The binder covers a largely helical surface of a DUF2383 domain-containing protein from a Bacillota bacterium, where a methionine-rich patch is bordered by charged and polar side chains. It meets this surface mainly with its first and third helices. All structures and binding outcomes here come from computation, and none has been measured.

Target sequence: MDREIEVLNKILKGEYMAIGVYDTLASNLPPGSLREDLASIQKDHERHAQILTDYIRQQGGEPLSSAGMAGSMAEMMSRMKTLVKADEQDIIRQLYDGEDQGLAKAVQYAERDLGPEARSLVEQIFSDEHDHLKSLERLLQKEANKE

Starting binder: MTIEEIIDKFWAVVEPFLKDLGVSDEEMERIRKNFDKQMYKKAEEMKKNGDFTLKSFKKEARRMSFFFVFQVLLDLD

Computed backbone of the complex, before any changes:
Amino acid sequence: MDREIEVLNKILKGEYMAIGVYDTLASNLPPGSLREDLASIQKDHERHAQILTDYIRQQGGEPLSSAGMAGSMAEMMSRMKTLVKADEQDIIRQLYDGEDQGLAKAVQYAERDLGPEARSLVEQIFSDEHDHLKSLERLLQKEANKE
Amino acid sequence: MTIEEIIDKFWAVVEPFLKDLGVSDEEMERIRKNFDKQMYKKAEEMKKNGDFTLKSFKKEARRMSFFFVFQVLLDLD
């Protein structure tokens, strides 16, 4: 069993989850700066998924498929909305929590189970995701200051 | 609406998603038990802190449901 490929696919799964969540939540927002800011972060996750997919294939592994993830996530999010209404601050806070949790898990896996080349690749992804946390924190502050 | 009813409604949203992603019936049973345990534990914590209303618990249950989904998917072999 190739532990490196297994770890990379777990990180890739997290990217697919993030893409689905951002796509669903951003599409529910009116056009404007918040929607654009979230779409920019979503694009980063899409780029990360492509980087991981390409690397896994290069190493002779089988990259996890994204098939069905976005649709299943959208269905779950839609049904969740009927149970409790979330305002924009709730949405941003939820995205922050997901990014924070996902990054912490990915760092743990990368420290134990990746060789130097894969680690270097993944550390660039982690740097971007750390910046996502800062962007979301700034957006939370901006929402808290609205009149 | 009771705490139990709130938890059941959120589980009804989470379960089909986990099934679509390949969680087995055996794993689903274990995850449901942990889901319930953590939800009741959170409700007790909120009551102790004076933060509990049905509205606040629903918001917290929503956040916890996403946390559980991420945990399951990131830990799934």
């Amino acid at each position: 069993m190739d532990r490196e490929i297994e770890v990379l696919n777990k990180i890739l799964k997290g990217e697919y989850m993030a893409i689905g969540v951002y796509d669903t939540l951003a599409s529910n927002l009116p056009p404007g700066s918040l929607r654009e800011d979230l779409a920019s972060i979503q694009k980063d996750h899409e780029r990360h998924a492509q980087i991981l997919t390409d690397y896994i294939r290069q190493q002779g592994g089988e990259p996890l498929s994204s098939a069905g993830m976005a649709g299943s996530m959208a269905e779950m999010m839609s049904r969740m909305k009927t149970l409790v209404k979330a305002d924009e601050q709730d949405i941003i806070r939820q995205l922050y929590d997901g990014e924070d949790q996902g990054l912490a898990k990915a760092v743990q896996y990368a420290e134990r189970d990746l060789g130097p080349e894969a680690r270097s690749l993944v550390e660039q992804i982690f740097s971007d995701e750390h910046d996502h946390l800062k962007s979301l924190e700034r957006l939370l502050q901006k929402e808290a200051n609205k009149e | 609406m009771t705490i139990e009813e709130i938890i059941d409604k959120f589980w009804a949203v989470v379960e089909p998603f986990l099934k679509d992603l390949g969680v087995s019936d055996e794993e689903m049973e274990r995850i449901r038990k942990n889901f319930d345990k953590q939800m009741y534990k959170k409700a007790e914590e909120m009551k102790k802190n004076g933060d509990f209303t049905l509205k606040s618990f629903k918001k917290e249950a929503r956040r916890m449901s996403f946390f559980f989904v991420f945990q399951v998917l990131l830990d799934l072999d």

If A12S and S65A are introduced together, binding is predicted to weaken. In the binder's first helix, position 12 keeps its backbone hydrogen bond to target R79, and in the third, position 65 still rests against target M80. Binder K59 even gains a salt bridge to target D87, so the contacts do not explain the decline. The starting design remains the current lead.

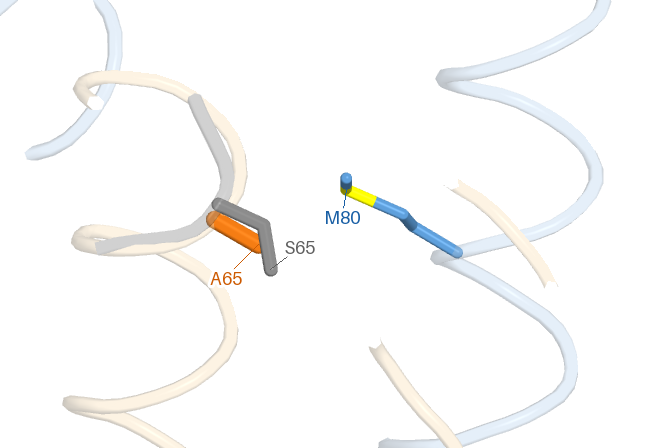
S65A beside target M80, with the old side chain in gray, the new one in orange and target residues in blue. Dashes in these pictures mark polar contacts in a single prediction; the description keeps to bonds found in a majority of the models.

Computed against the current lead, K9I is negative for binding. Isoleucine lies against target L83, as the lysine did, but nearby binder F10 loses target V84 and binder V13 loses L83. The branched side chain may seat the first helix less well than lysine's flexible stem. K9 stays.

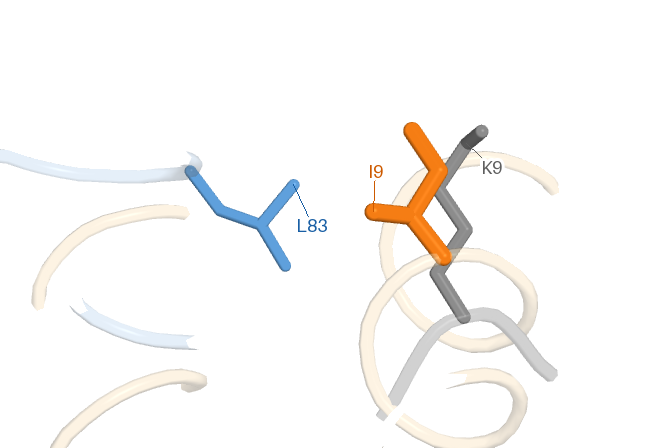
K9I with target L83.

Predicted affinity following P16K turns out higher. The proline, in the first helix, only grazes target R79. Lysine forms a salt bridge with target E75 and lies along R79, despite their shared positive charge. The new ion pair probably helps, as may the removal of a proline from within a helix. This variant becomes the current lead.

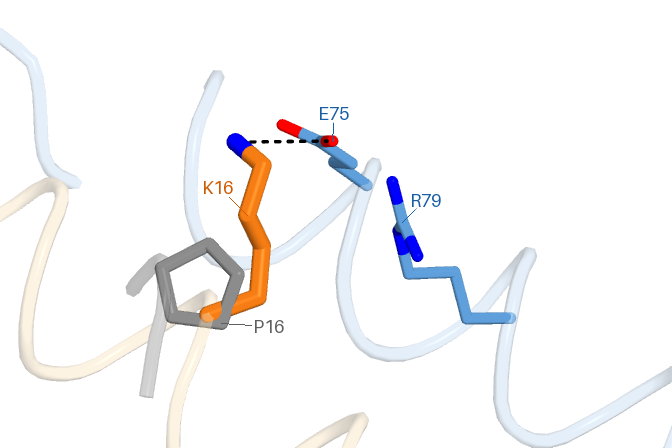
P16K with target E75 and R79.

If L74W is added, binding is expected to improve. Near the end of the third helix, leucine touches target M17 and K105. Tryptophan gives up M17 but spreads across target K10, I11, G14, G102, K105, A106 and Y109, keeping the backbone hydrogen bond to Y109. Glycines leave room on a helix surface, which a broad, flat ring plausibly fills better. W74 joins K16 in the current lead.

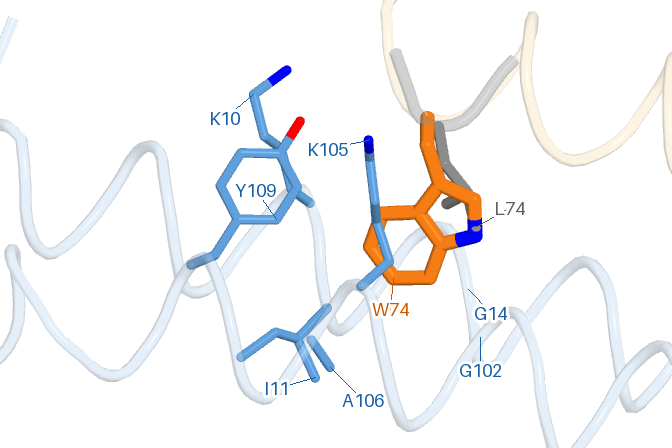
L74W among target K10, I11, G14, G102, K105, A106 and Y109.

The computed effect of F70M with Q71K, both in the third helix, is strongly negative. Binder F70 contacts target M17, V21, M73 and G98, whereas methionine reaches M17 and Q101. Position 71 only brushes target Q101 in either form. Binder R62 also loses its hydrogen bond to target Q94, and binder F66 loses target M76. The disturbance thus spreads along the helix, though neither replacement can be blamed alone, and both are dropped.

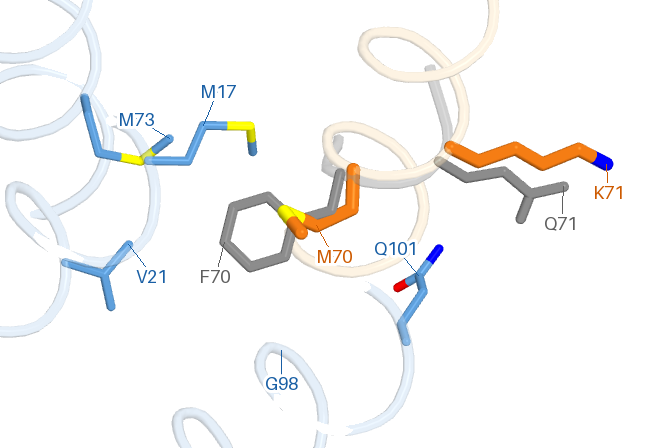
F70M and Q71K with target M17, V21, M73, G98 and Q101.

Modelled affinity following F17I is far lower. The phenylalanine, in the first helix, sits against target S72, M73 and M76. With isoleucine the binder shifts, position 17 moves to target R79 and M80, and binder F10 leaves target M80 and V84. The ring appears to hold this helix in register in a way that a shorter, branched side chain cannot. F17 is retained.

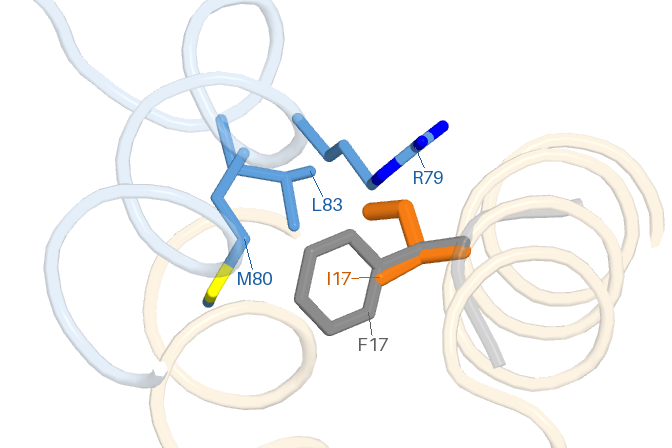
F17I with target R79, M80 and L83, the old binder overlaid on the new pose.

If D20K is introduced, binding is predicted to weaken sharply. Binder D20 lies close to the like-charged target E75, and lysine turns that apparent repulsion into a salt bridge. Elsewhere, binder F67 loses its backbone hydrogen bond to target Q101, which hardly accounts for so large a fall. One possibility is that K20 crowds positive charge beside binder K16, a turn away. The current lead keeps D20.

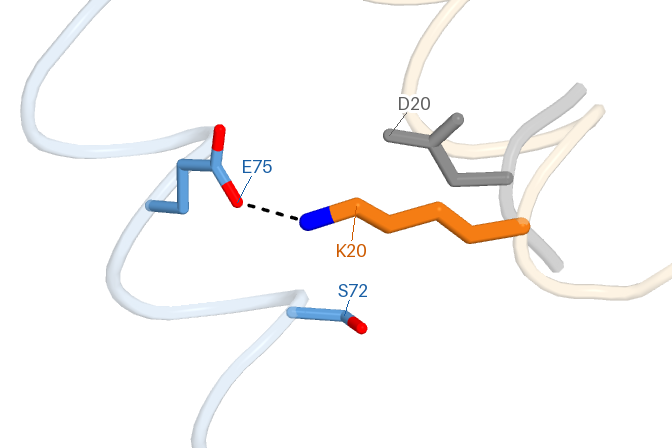
D20K near target S72 and E75.

Against the current lead, L21K with F70K computes as unfavorable. Binder L21 has only a glancing contact with target S72, while K21 hydrogen-bonds to it. K70 keeps target M17 but gives up V21, M73 and G98, and the bridge from binder K16 to target E75 disappears. A charge may be poorly suited to the nonpolar surroundings of position 70, but the pair does not isolate that effect. Neither is kept.

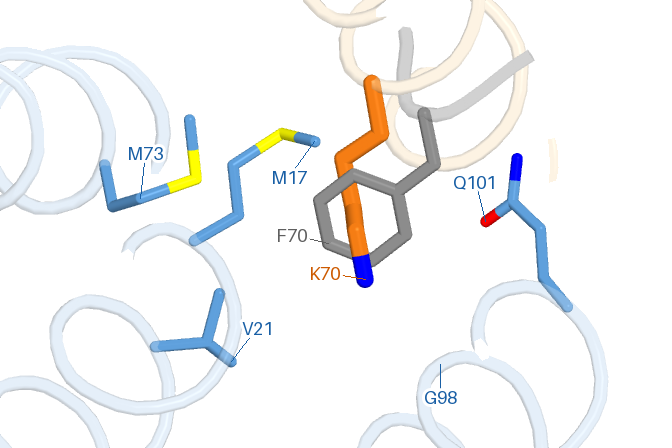
F70K with target M17, V21, M73, G98 and Q101.

Predicted affinity following D75N drops steeply. At the end of the third helix, aspartate forms a salt bridge with target K105. Asparagine, similar in size but neutral, finds no stable partner, and the contacts of binder R62 with target Q94 and binder F66 with target M80 also go. The negative charge seems to secure this end of the interface, so D75 stays.

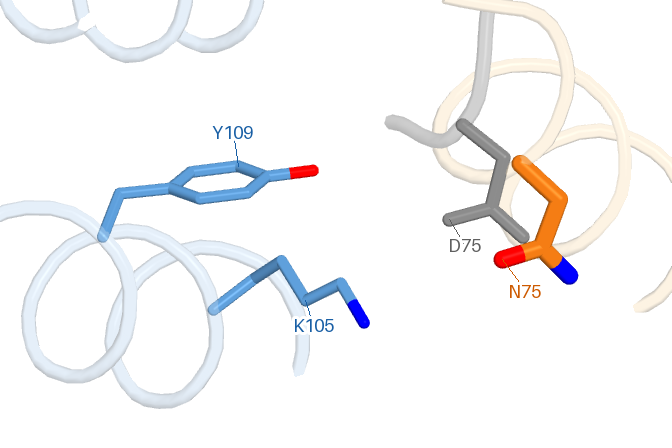
D75N near target K105 and Y109.

If F67V and F70N are introduced together, binding is expected to strengthen. Valine preserves position 67's side-chain contact and backbone hydrogen bond with target Q101, and adds contact with target D97. Asparagine at 70 gives up target V21, M73 and G98, but keeps M17 and hydrogen-bonds to Q101. Binder F66 now reaches target M73.

Losing the ring at 70 therefore cannot by itself explain the earlier declines. Smaller side chains, one of them a hydrogen-bonding partner, may fit better around Q101, although the credit belongs to the pair. Both enter the current lead.

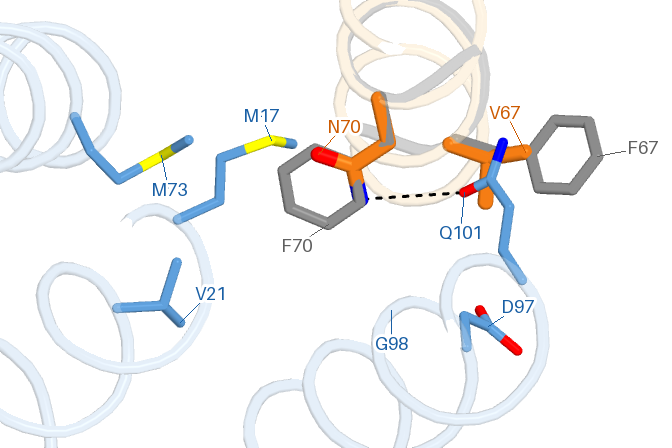
F67V and F70N with target M17, V21, M73, D97, G98 and Q101.

The computed outcome of D20K with K55F is strongly negative for binding. K20 again bridges to target E75, and this time binder K16 loses its own bridge to that residue. In the third helix, K55 has no lasting target contact, and phenylalanine only skims target V84. Since D20K fared badly alone, it could account for this result without any help from K55F. The current lead is unchanged.

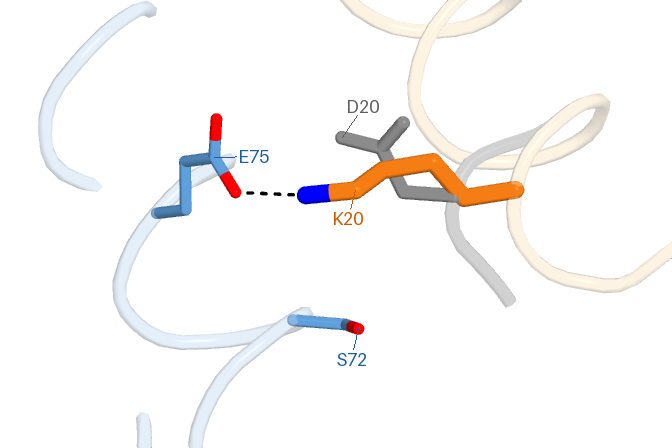
D20K beside target S72 and E75.

Modelled affinity following K9Q and F10E is much lower. Binder K9 leans on target L83, and binder F10 nestles among target M80, L83 and V84. The variant cannot be placed on the target with confidence, so its contacts are unknown. Putting a carboxylate into that hydrophobic patch is the likelier cause, though K9Q may contribute. Both are discarded.

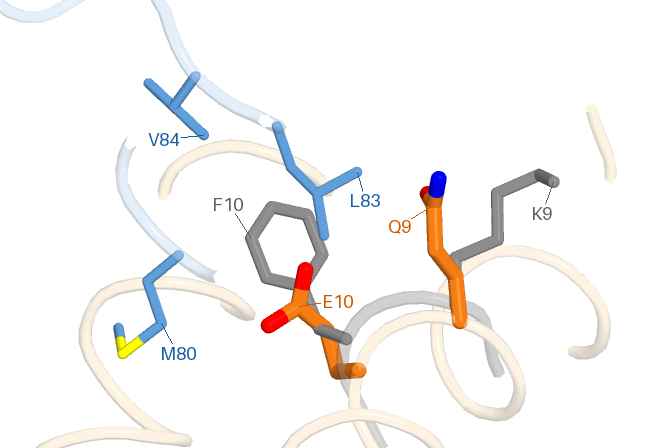
K9Q and F10E with target M80, L83 and V84.

If L73Q and L76W are introduced, predicted binding stays about the same. Glutamine at binder position 73 keeps target M17 but loses the contact with M69 and the backbone hydrogen bond to K13. In the binder's terminal loop, leucine at 76 merely grazes target K13, and tryptophan grazes K10 and K13. These positions may be tolerant, or the effects may cancel. The current lead stands.

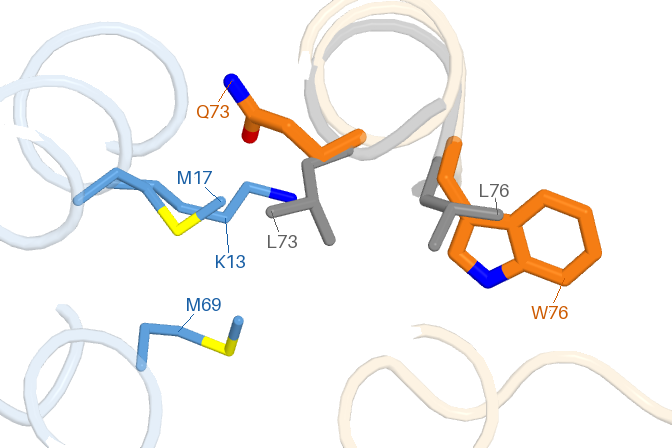
L73Q and L76W with target K13, M17 and M69.

F17I, computed on the lead that now includes V67 and N70, is again strongly negative. The pose shifts as before, with position 17 leaving target S72, M73 and M76 for R79 and M80. Binder D20 gains a salt bridge to target R79, but binder K9 loses target L83 and binder F10 loses M80 and V84. The repeat supports reading F17 as an anchor, and it stays.

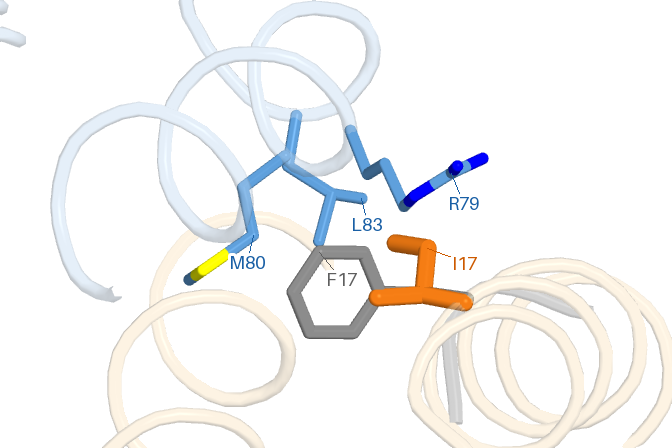
F17I with target R79, M80 and L83, the earlier binder superposed on the new pose.

Predicted affinity following R62K and W74F turns out far lower. Binder R62, in the third helix, touches target V84 and A86 and hydrogen-bonds to Q94. Lysine loses these and settles against target M80. F74 retains the contacts that tryptophan makes in this lead, with target G14, G102, K105 and Y109. That points toward the loss of arginine's reach and hydrogen bonding, though the smaller ring may also cost something. Neither replacement is adopted.

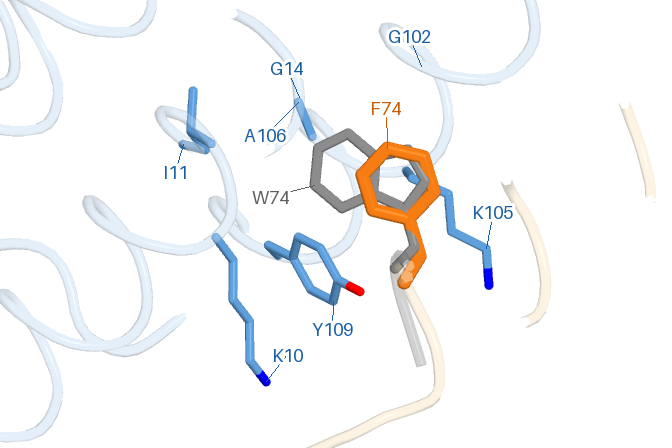
W74F among target K10, I11, G14, G102, K105, A106 and Y109.

If R62G and W74Y are introduced, binding is expected to weaken. Glycine leaves only a faint contact with target Q94. Tyrosine keeps target G102, K105 and the backbone hydrogen bond to Y109, gains M17 and loses G14. As in the previous variant, the bridges from binder K16 to target E75 and binder K59 to target D87 vanish. The contacts do not show why this pair suffers less, and R62 and W74 remain.

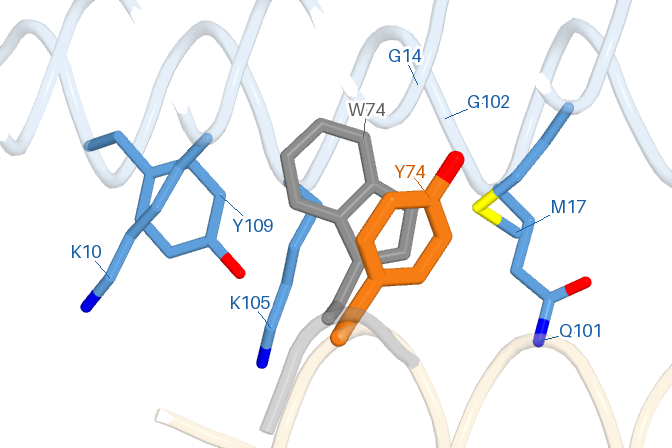
W74Y with target K10, G14, M17, Q101, G102, K105 and Y109.

The best design carries P16K, L74W, F67V and F70N. It is predicted to bind far better than the starting design, with a confidently modelled interface.

Final binder: MTIEEIIDKFWAVVEKFLKDLGVSDEEMERIRKNFDKQMYKKAEEMKKNGDFTLKSFKKEARRMSFVFVNQVLWDLD

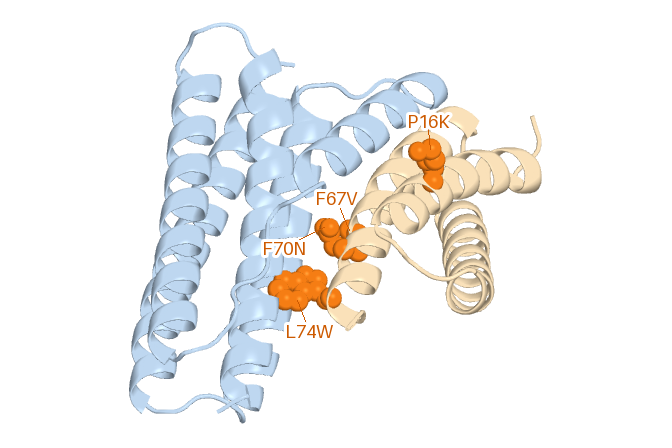
The final complex, with the target in pale blue, the binder in pale orange and the side chains that differ from the start as orange spheres.

The predictions favor a binder that covers the target's methionine-rich patch with aromatic side chains: F17 against target M73 and M76, F10 against M80, L83 and V84, and F66, never varied here, across M73, M76, M77 and M80. They also favor tryptophan at binder position 74, over target G14 and G102. Around target Q101, they prefer the compact pairing of V67 with a neutral, hydrogen-bonding N70.

At the margins, the favored binder offers K16 to target E75 and D75 to target K105, and keeps K9 beside target L83. R62 is worth preserving for its bond to target Q94, although it was only changed together with W74. The modelled results argue against isoleucine at binder positions 9 or 17, neutralizing D75 and, less directly, placing a charge at 10 or 70. They also argue against lysine at 20, where a new salt bridge accompanies much weaker predicted binding.